Designing a nanobody against a Paenibacillus helix-turn-helix protein

Target, a helix-turn-helix domain-containing protein from Paenibacillus: MMDLGQAIRSMIAEEVAAAEERLRNEITYQDRTLSIQEAATYISGEGNPISVKTLYAMCERQEIPHRRVGRRIFFSTATLDRWGREQDRKSYKGWREETA

Starting nanobody, with residues numbered sequentially along the chain: DVQLVESGGGLVHPGGSLRLSCAASGRTSSIRMSGWFRQAPGKDREFVAAIGSRSGTTYYADSVQGRFTISRDNDKNSVYLQMNSLKPEDTAVYYCAARVAIGGYYGPDVKDYWGRGTQVTVSS

Here is the predicted structure of the unmutated complex.
């Protein structure tokens, strides 16, 4: 006869292991550090990247999340993705307000 | 500039399904937000659904939440609206819309582009 307690513990152990693997994978790919050239492409998506000159100006104006290390500027993909979602939310809110 | 062409409209019975498509051409890399609006005769145009170009975050009007699904295919520059459990009150002309950031994705100024619309009629 299968031990119900053993079966339940086995199922829980499998769920914990799966959750740990998902978390490990998410942490591994969650953030990447970009140079200003890489960030210009990353932010613009495909086709027409924003110029590095424009991106520098935005950093000086505090319009985009960035980090300075000495004279260099770096960007976090996780932070840029959140910032991009905020820009999308603003666009949606404007559309909803214009038609409401 | 961006051009938008809708397709997939038609006549369907209540409870039925339709899938609308919107093909975008032109400066599609500058699109910040894509979406669908609709206008029934004698009524104001109303928001239906939107999807963020970078994030893929989706937004829906309360009246269609759970029944309609917006999606996109960046390789084909297309946006789709899957409409399930259709009701007579969903009868309208459906317009594809794109909000474009002037001066690239980043610009503070935006311009909206609209398709010509496709008729959806839900009737017995």

All structures and binding outcomes described here are computed predictions, not measurements.

The first variant, Y59I in the nanobody's CDR2, is expected to hurt binding. It exchanges an aromatic ring and its hydroxyl for a branched aliphatic side chain. Neither it nor the starting nanobody can be placed reliably on the target, so no particular contact can be blamed.

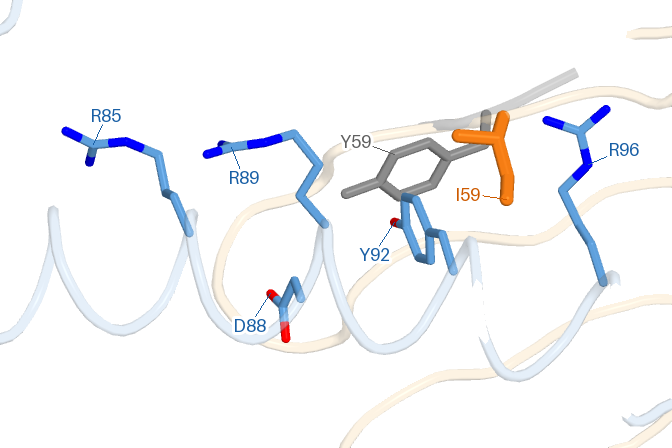
Y59I near target R89 and Y92, with the old side chain in gray, the new one in orange and target residues in blue. Only one of the repeated predictions is pictured each time, with dashes for its possible hydrogen bonds; the discussion ignores those that don't recur across predictions.

T57N + R99L, which puts an amide in CDR2 and removes a positive charge from CDR3, is also expected to hurt. The binding mode remains undefined, and the effects of the two mutations cannot be separated.

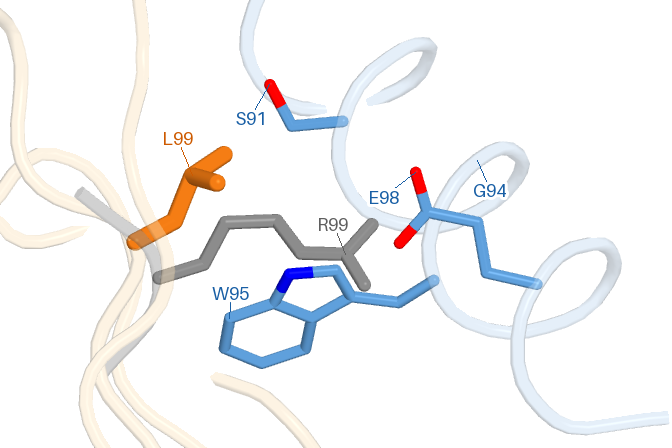
R99L near target W95 and E98.

Changed on its own, R99Y is expected to hurt too. An aromatic ring seems a poor substitute for the flexible, charged arginine, though there is still no trustworthy interface to show why.

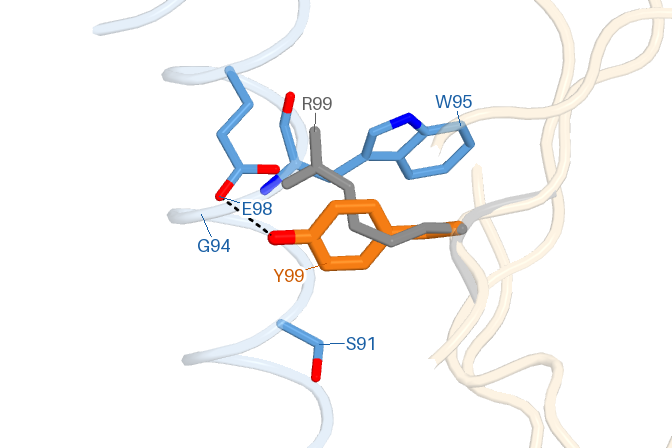
R99Y near target W95 and E98, with the old binder superimposed on the new pose.

R99I likewise yields a variant expected to hurt binding, with its placement just as uncertain. Every replacement at position 99 so far removes the charge, which hints that the charge is useful.

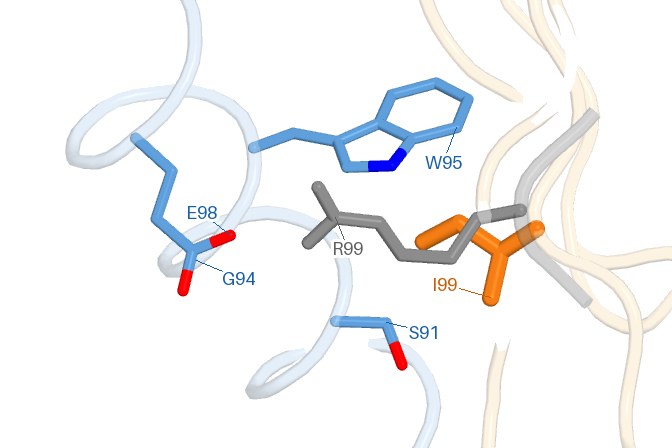
R99I beside target S91, W95 and E98.

The combination M33D + S34K + S55Y + T57N is expected to hurt. It adds charges to CDR1 and bulk to CDR2 without settling the nanobody on any site. The starting sequence remains the working design.

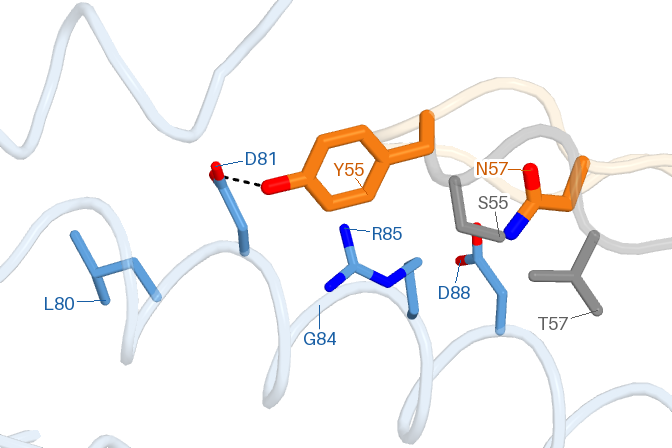
S55Y and T57N near target G84, R85 and D88.

Y105R + Y106R, in CDR3, is expected to help greatly. A credible complex now appears, with CDR2 against the target helix that carries G84, D88 and Y92. Neither new arginine makes a lasting contact with the target, however, so direct interactions do not explain the gain. Replacing neighboring aromatic rings with charges may alter the shape that the loop prefers. This variant becomes the working design.

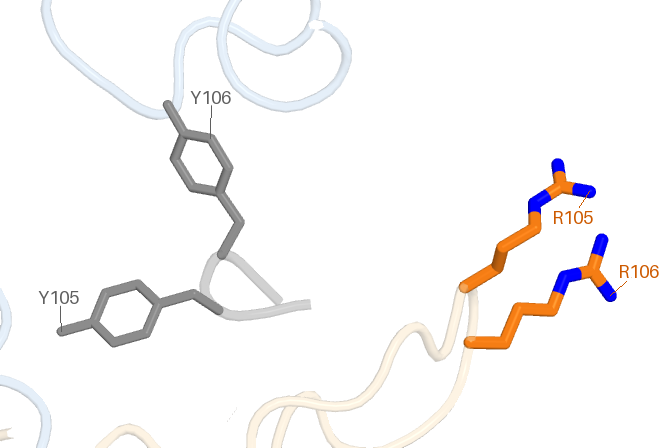
Y105R and Y106R, with the old binder superimposed on the new pose and no target residue close enough to be drawn.

S55A is expected to help further. Like the serine before it, this CDR2 alanine rests against target G84 and R85 and hydrogen-bonds to target D88 through its backbone. The hydroxyl is therefore apparently dispensable, and a methyl group may fit better against the helix where glycine leaves it exposed. Elsewhere, the backbones of nanobody T28 and I31 gain hydrogen bonds to target N48, and nanobody N74 gains one to the backbone of target G47. The working design takes on S55A.

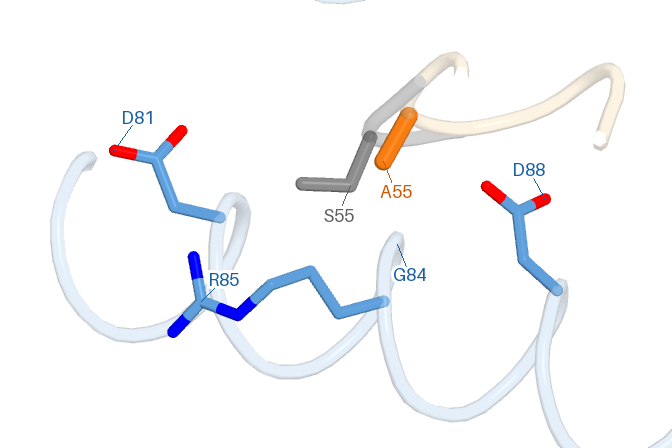
S55A beside target G84, R85 and D88.

With T28R + G35L, both in CDR1, the change is expected to hurt severely. Nanobody T28 had been bonded through its backbone to target N48, and G35 had only grazed target W95. The variant has no dependable binding mode. Leucine may crowd the space that glycine leaves for the tryptophan, although the arginine could also contribute.

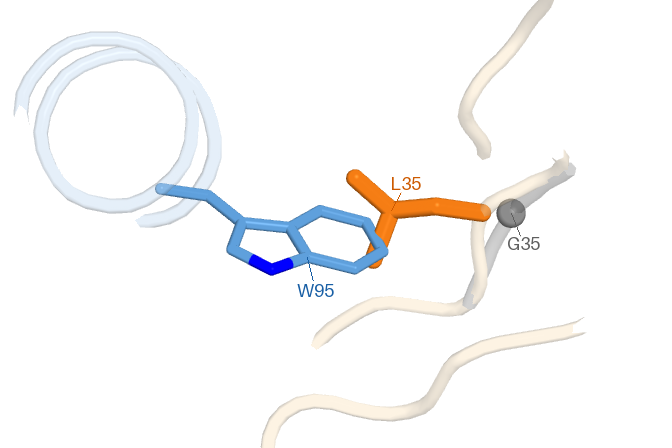
G35L near target W95, with the variant superimposed on the earlier pose.

R54I is expected to make little difference. In CDR2, isoleucine lies against target W83, G84 and Q87 just as arginine did, and the backbone bond to target D88 survives. This suggests that the position supplies packing surface and has little need of charge. The hydrogen bonds from nanobody T28, I31 and N74 disappear with no clear net cost, so they may be secondary. The working design keeps R54.

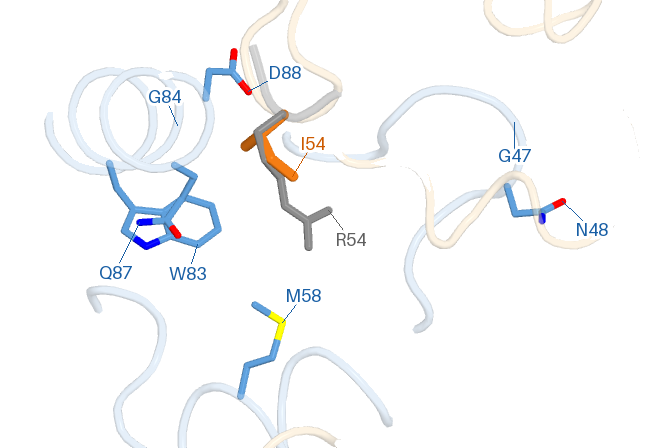
R54I beside target W83, G84, Q87 and D88.

G35H + Y59L is expected to hurt badly. Before the change, nanobody Y59 leans on target Y92 and hydrogen-bonds to the backbone of target R89; afterward the complex is no longer well defined. Leucine has neither the ring nor the hydroxyl for that role, and histidine adds bulk at the glycine beside target W95. Either could account for the loss.

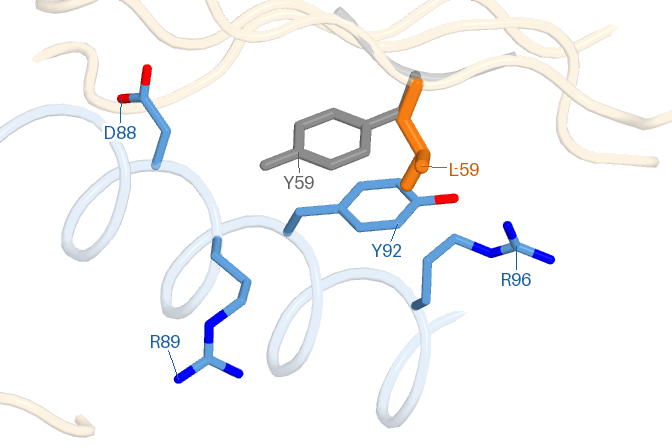
Y59L near target R89 and Y92, with the variant superimposed on the earlier pose.

On its own, A50W is expected to hurt a great deal. The small alanine at the start of CDR2 nestles against target Y92 and W95, whereas the tryptophan variant cannot be positioned with confidence. The target already supplies large rings here, and there is probably no room for another.

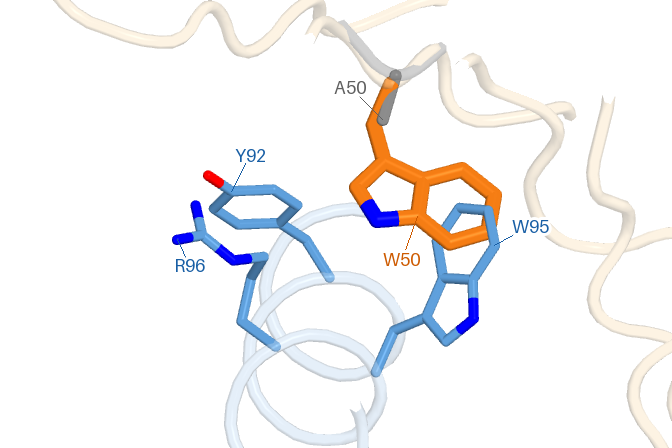
A50W near target Y92 and W95, with the variant superimposed on the earlier pose.

S53G + T57S + R105Y + D112N is expected to help. In CDR2, G53 gives up the serine's packing against target N48 but preserves the backbone bonds to target N48 and D88, while S57 engages D88 just as threonine did. In CDR3, the restored Y105 meets target M58, a nonpolar partner well suited to a ring, where arginine had made no lasting contact. Nanobody N112 hydrogen-bonds to target W95, which the aspartate had only brushed along with target T99.

The nanobody framework also gains contacts: R72 bonds to the backbone of target E46 and touches G47, and N74 meets target P49. The bond from nanobody T28 to target N48 is lost. No single mutation can be credited, and all four enter the working design. The return of Y105 does show that the modelled complex can form without arginine at that position.

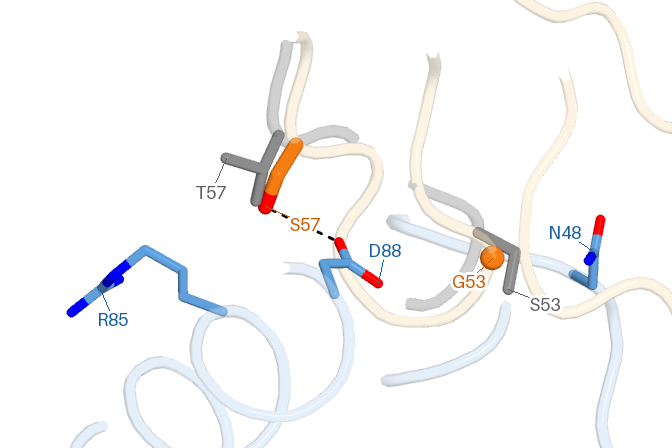
S53G and T57S near target N48, R85 and D88.

R99I, made now in the updated working design, is expected to hurt sharply. The arginine lies along target W95 and forms a salt bridge with target E98, and with isoleucine the complex loses definition. A long side chain with a positive tip can serve both the ring and the acid, which may also explain the earlier results at this position.

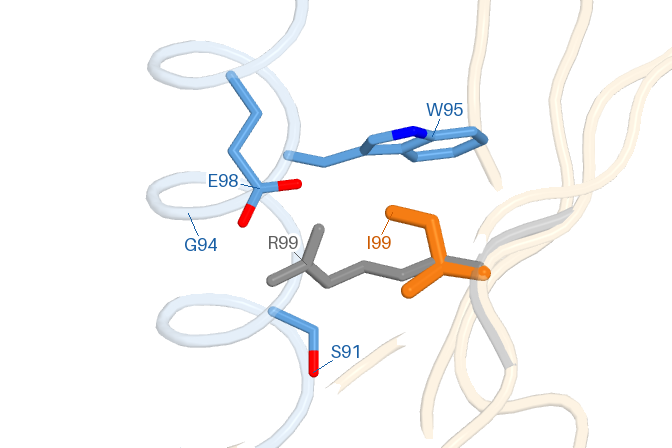
R99I near target W95 and E98, with the variant superimposed on the earlier pose.

G35P + G53I + R54G + G56D is expected to hurt heavily, and no reliable binding mode remains. Nanobody G53 and G56 had bonded to the backbones of target N48 and E46, respectively, and both to D88. Side chains here may distort this close-fitting turn, and an aspartate would bring negative charge toward the target's acids. The variant also strips away the side chain that met target W83 and puts proline beside target W95, so the causes are entangled.

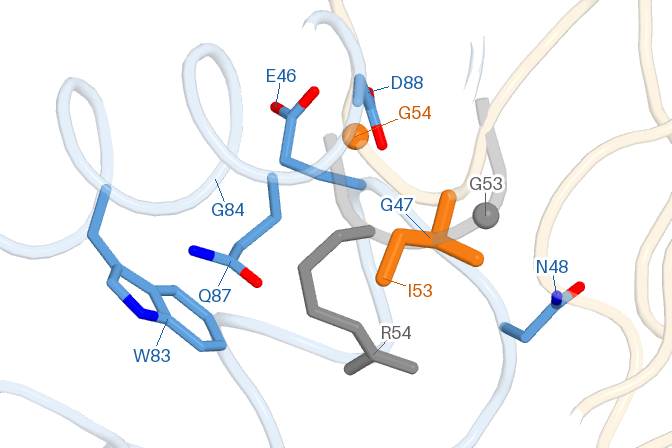
G53I and R54G near target N48, W83 and D88, with the variant superimposed on the earlier pose.

G52S, a small addition to CDR2, is expected to hurt greatly. The glycine makes only glancing contact with target D88, yet the serine variant has no convincing placement. Glycine probably provides clearance, or a backbone shape, that lets the following residues wrap around D88. A residue can matter while touching very little.

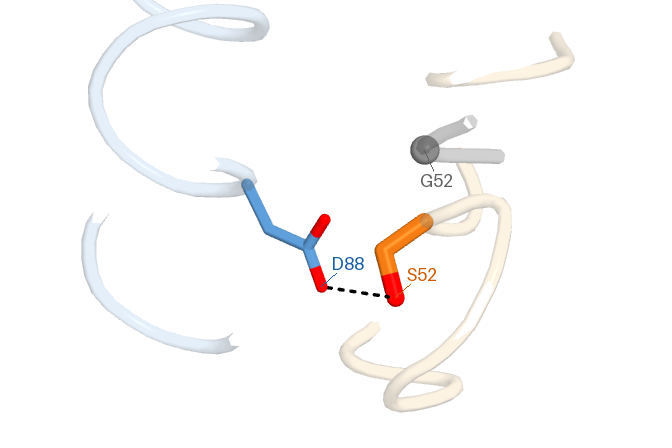
G52S beside target D88.

In CDR1, T28L + R32S + M33Q + S34W is expected to hurt severely. Nanobody T28, R32 and S34 had only skimmed target N48, S91 and W95, respectively, but M33 had been tucked against target S91, Y92 and W95. The variant's position on the target is uncertain. A polar glutamine may suit that aromatic patch less well than methionine, and the large tryptophan may disturb the loop, but neither is tested alone.

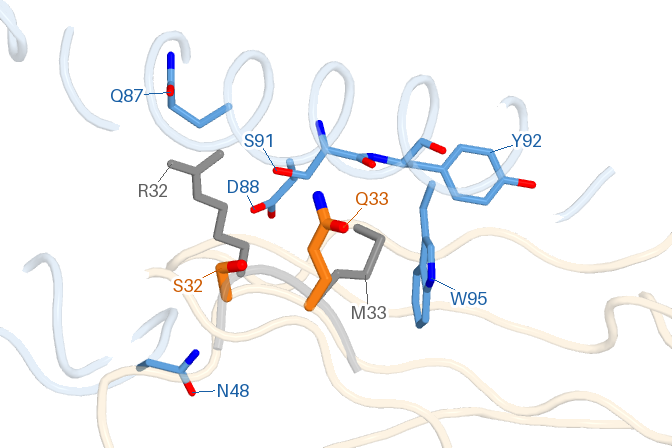
R32S and M33Q near target S91, Y92 and W95, with the variant superimposed on the earlier pose.

The variant G53S + R54Y + A98G + R99E is expected to hurt, although it still forms a defined complex. Nanobody E99 continues to lie against target W95, but the salt bridge to target E98 gives way to neighboring negative charges, a plausible source of the penalty. Nanobody Y54 retains the arginine's contacts, and G98 grazes target W95 as alanine did. Nanobody S53 keeps its bond to target D88 and loses the one to N48, although serine made that bond in earlier designs. The contacts of nanobody I31 and R72 with target E46 to N48 also vanish.

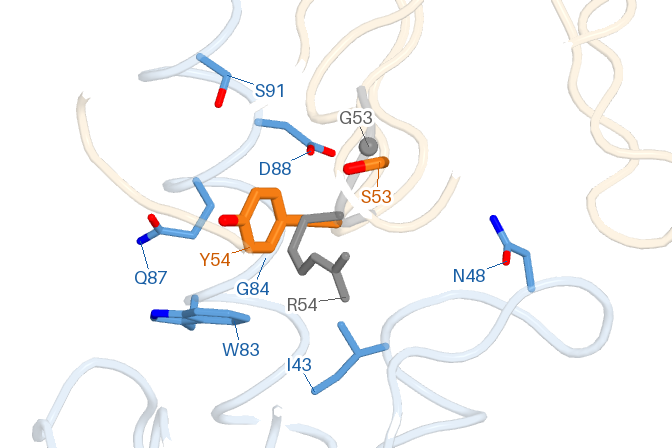
G53S and R54Y near target N48, W83 and D88.

G35V + R54G + A55V + R99S is expected to hurt badly, leaving no well-supported complex. It adds branched side chains where small residues faced target W95 and G84, and removes the arginines that reached target W83 and E98. Both crowding and lost contacts are plausible, and their shares are unknown.

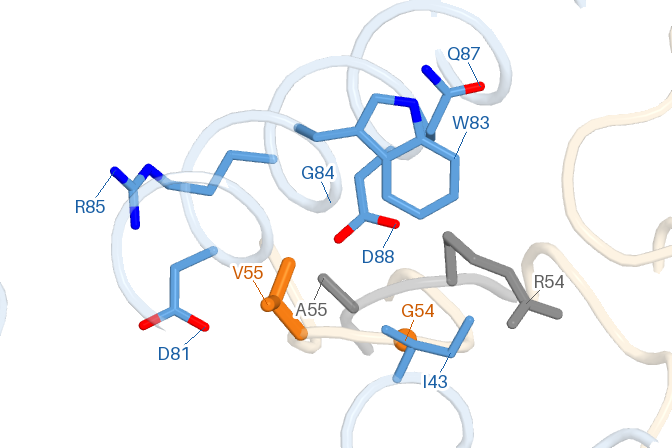
R54G and A55V near target W83, G84, R85 and D88.

The best design overall is the working design carrying S53G + S55A + T57S + Y106R + D112N, with position 105 back at its original tyrosine. It is predicted to bind far better than the start, and its interface is modelled with moderate confidence.

Best design: DVQLVESGGGLVHPGGSLRLSCAASGRTSSIRMSGWFRQAPGKDREFVAAIGGRAGSTYYADSVQGRFTISRDNDKNSVYLQMNSLKPEDTAVYYCAARVAIGGYRGPDVKNYWGRGTQVTVSS

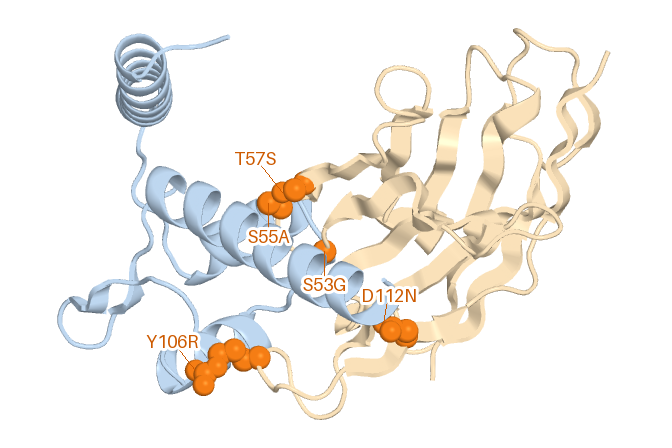
The whole final complex, with the target in pale blue, the nanobody in pale orange and side chains that differ from the start as orange spheres.

The predictions favor a compact CDR2 that surrounds target D88 with hydrogen bonds from the backbone of nanobody residues 53 to 57 and the side chain of S57. That means glycine at 52, preferably glycine at 53 and 56, and alanine at 55. Position 54 is more tolerant, since arginine, isoleucine and tyrosine all reach target W83. Nanobody I31, G53, G56, R72 and N74 hold the adjoining stretch from target E46 to P49.

Target Y92 and W95 appear to want nonpolar surface with room to settle in. Nanobody M33, F37, F47, A50, Y59 and A97 provide the surface, G35 leaves space, and N112 adds a hydrogen bond to W95. The models also favor arginine at nanobody position 99 for target W95 and E98, while Y105 meets target M58 and R106 lies against target E63. They argue against enlarging positions 50 and 52 and against a neutral or acidic residue at 99. Replacing Y59 is also disfavored, as is bulk at 35, though the latter was only tried alongside other mutations.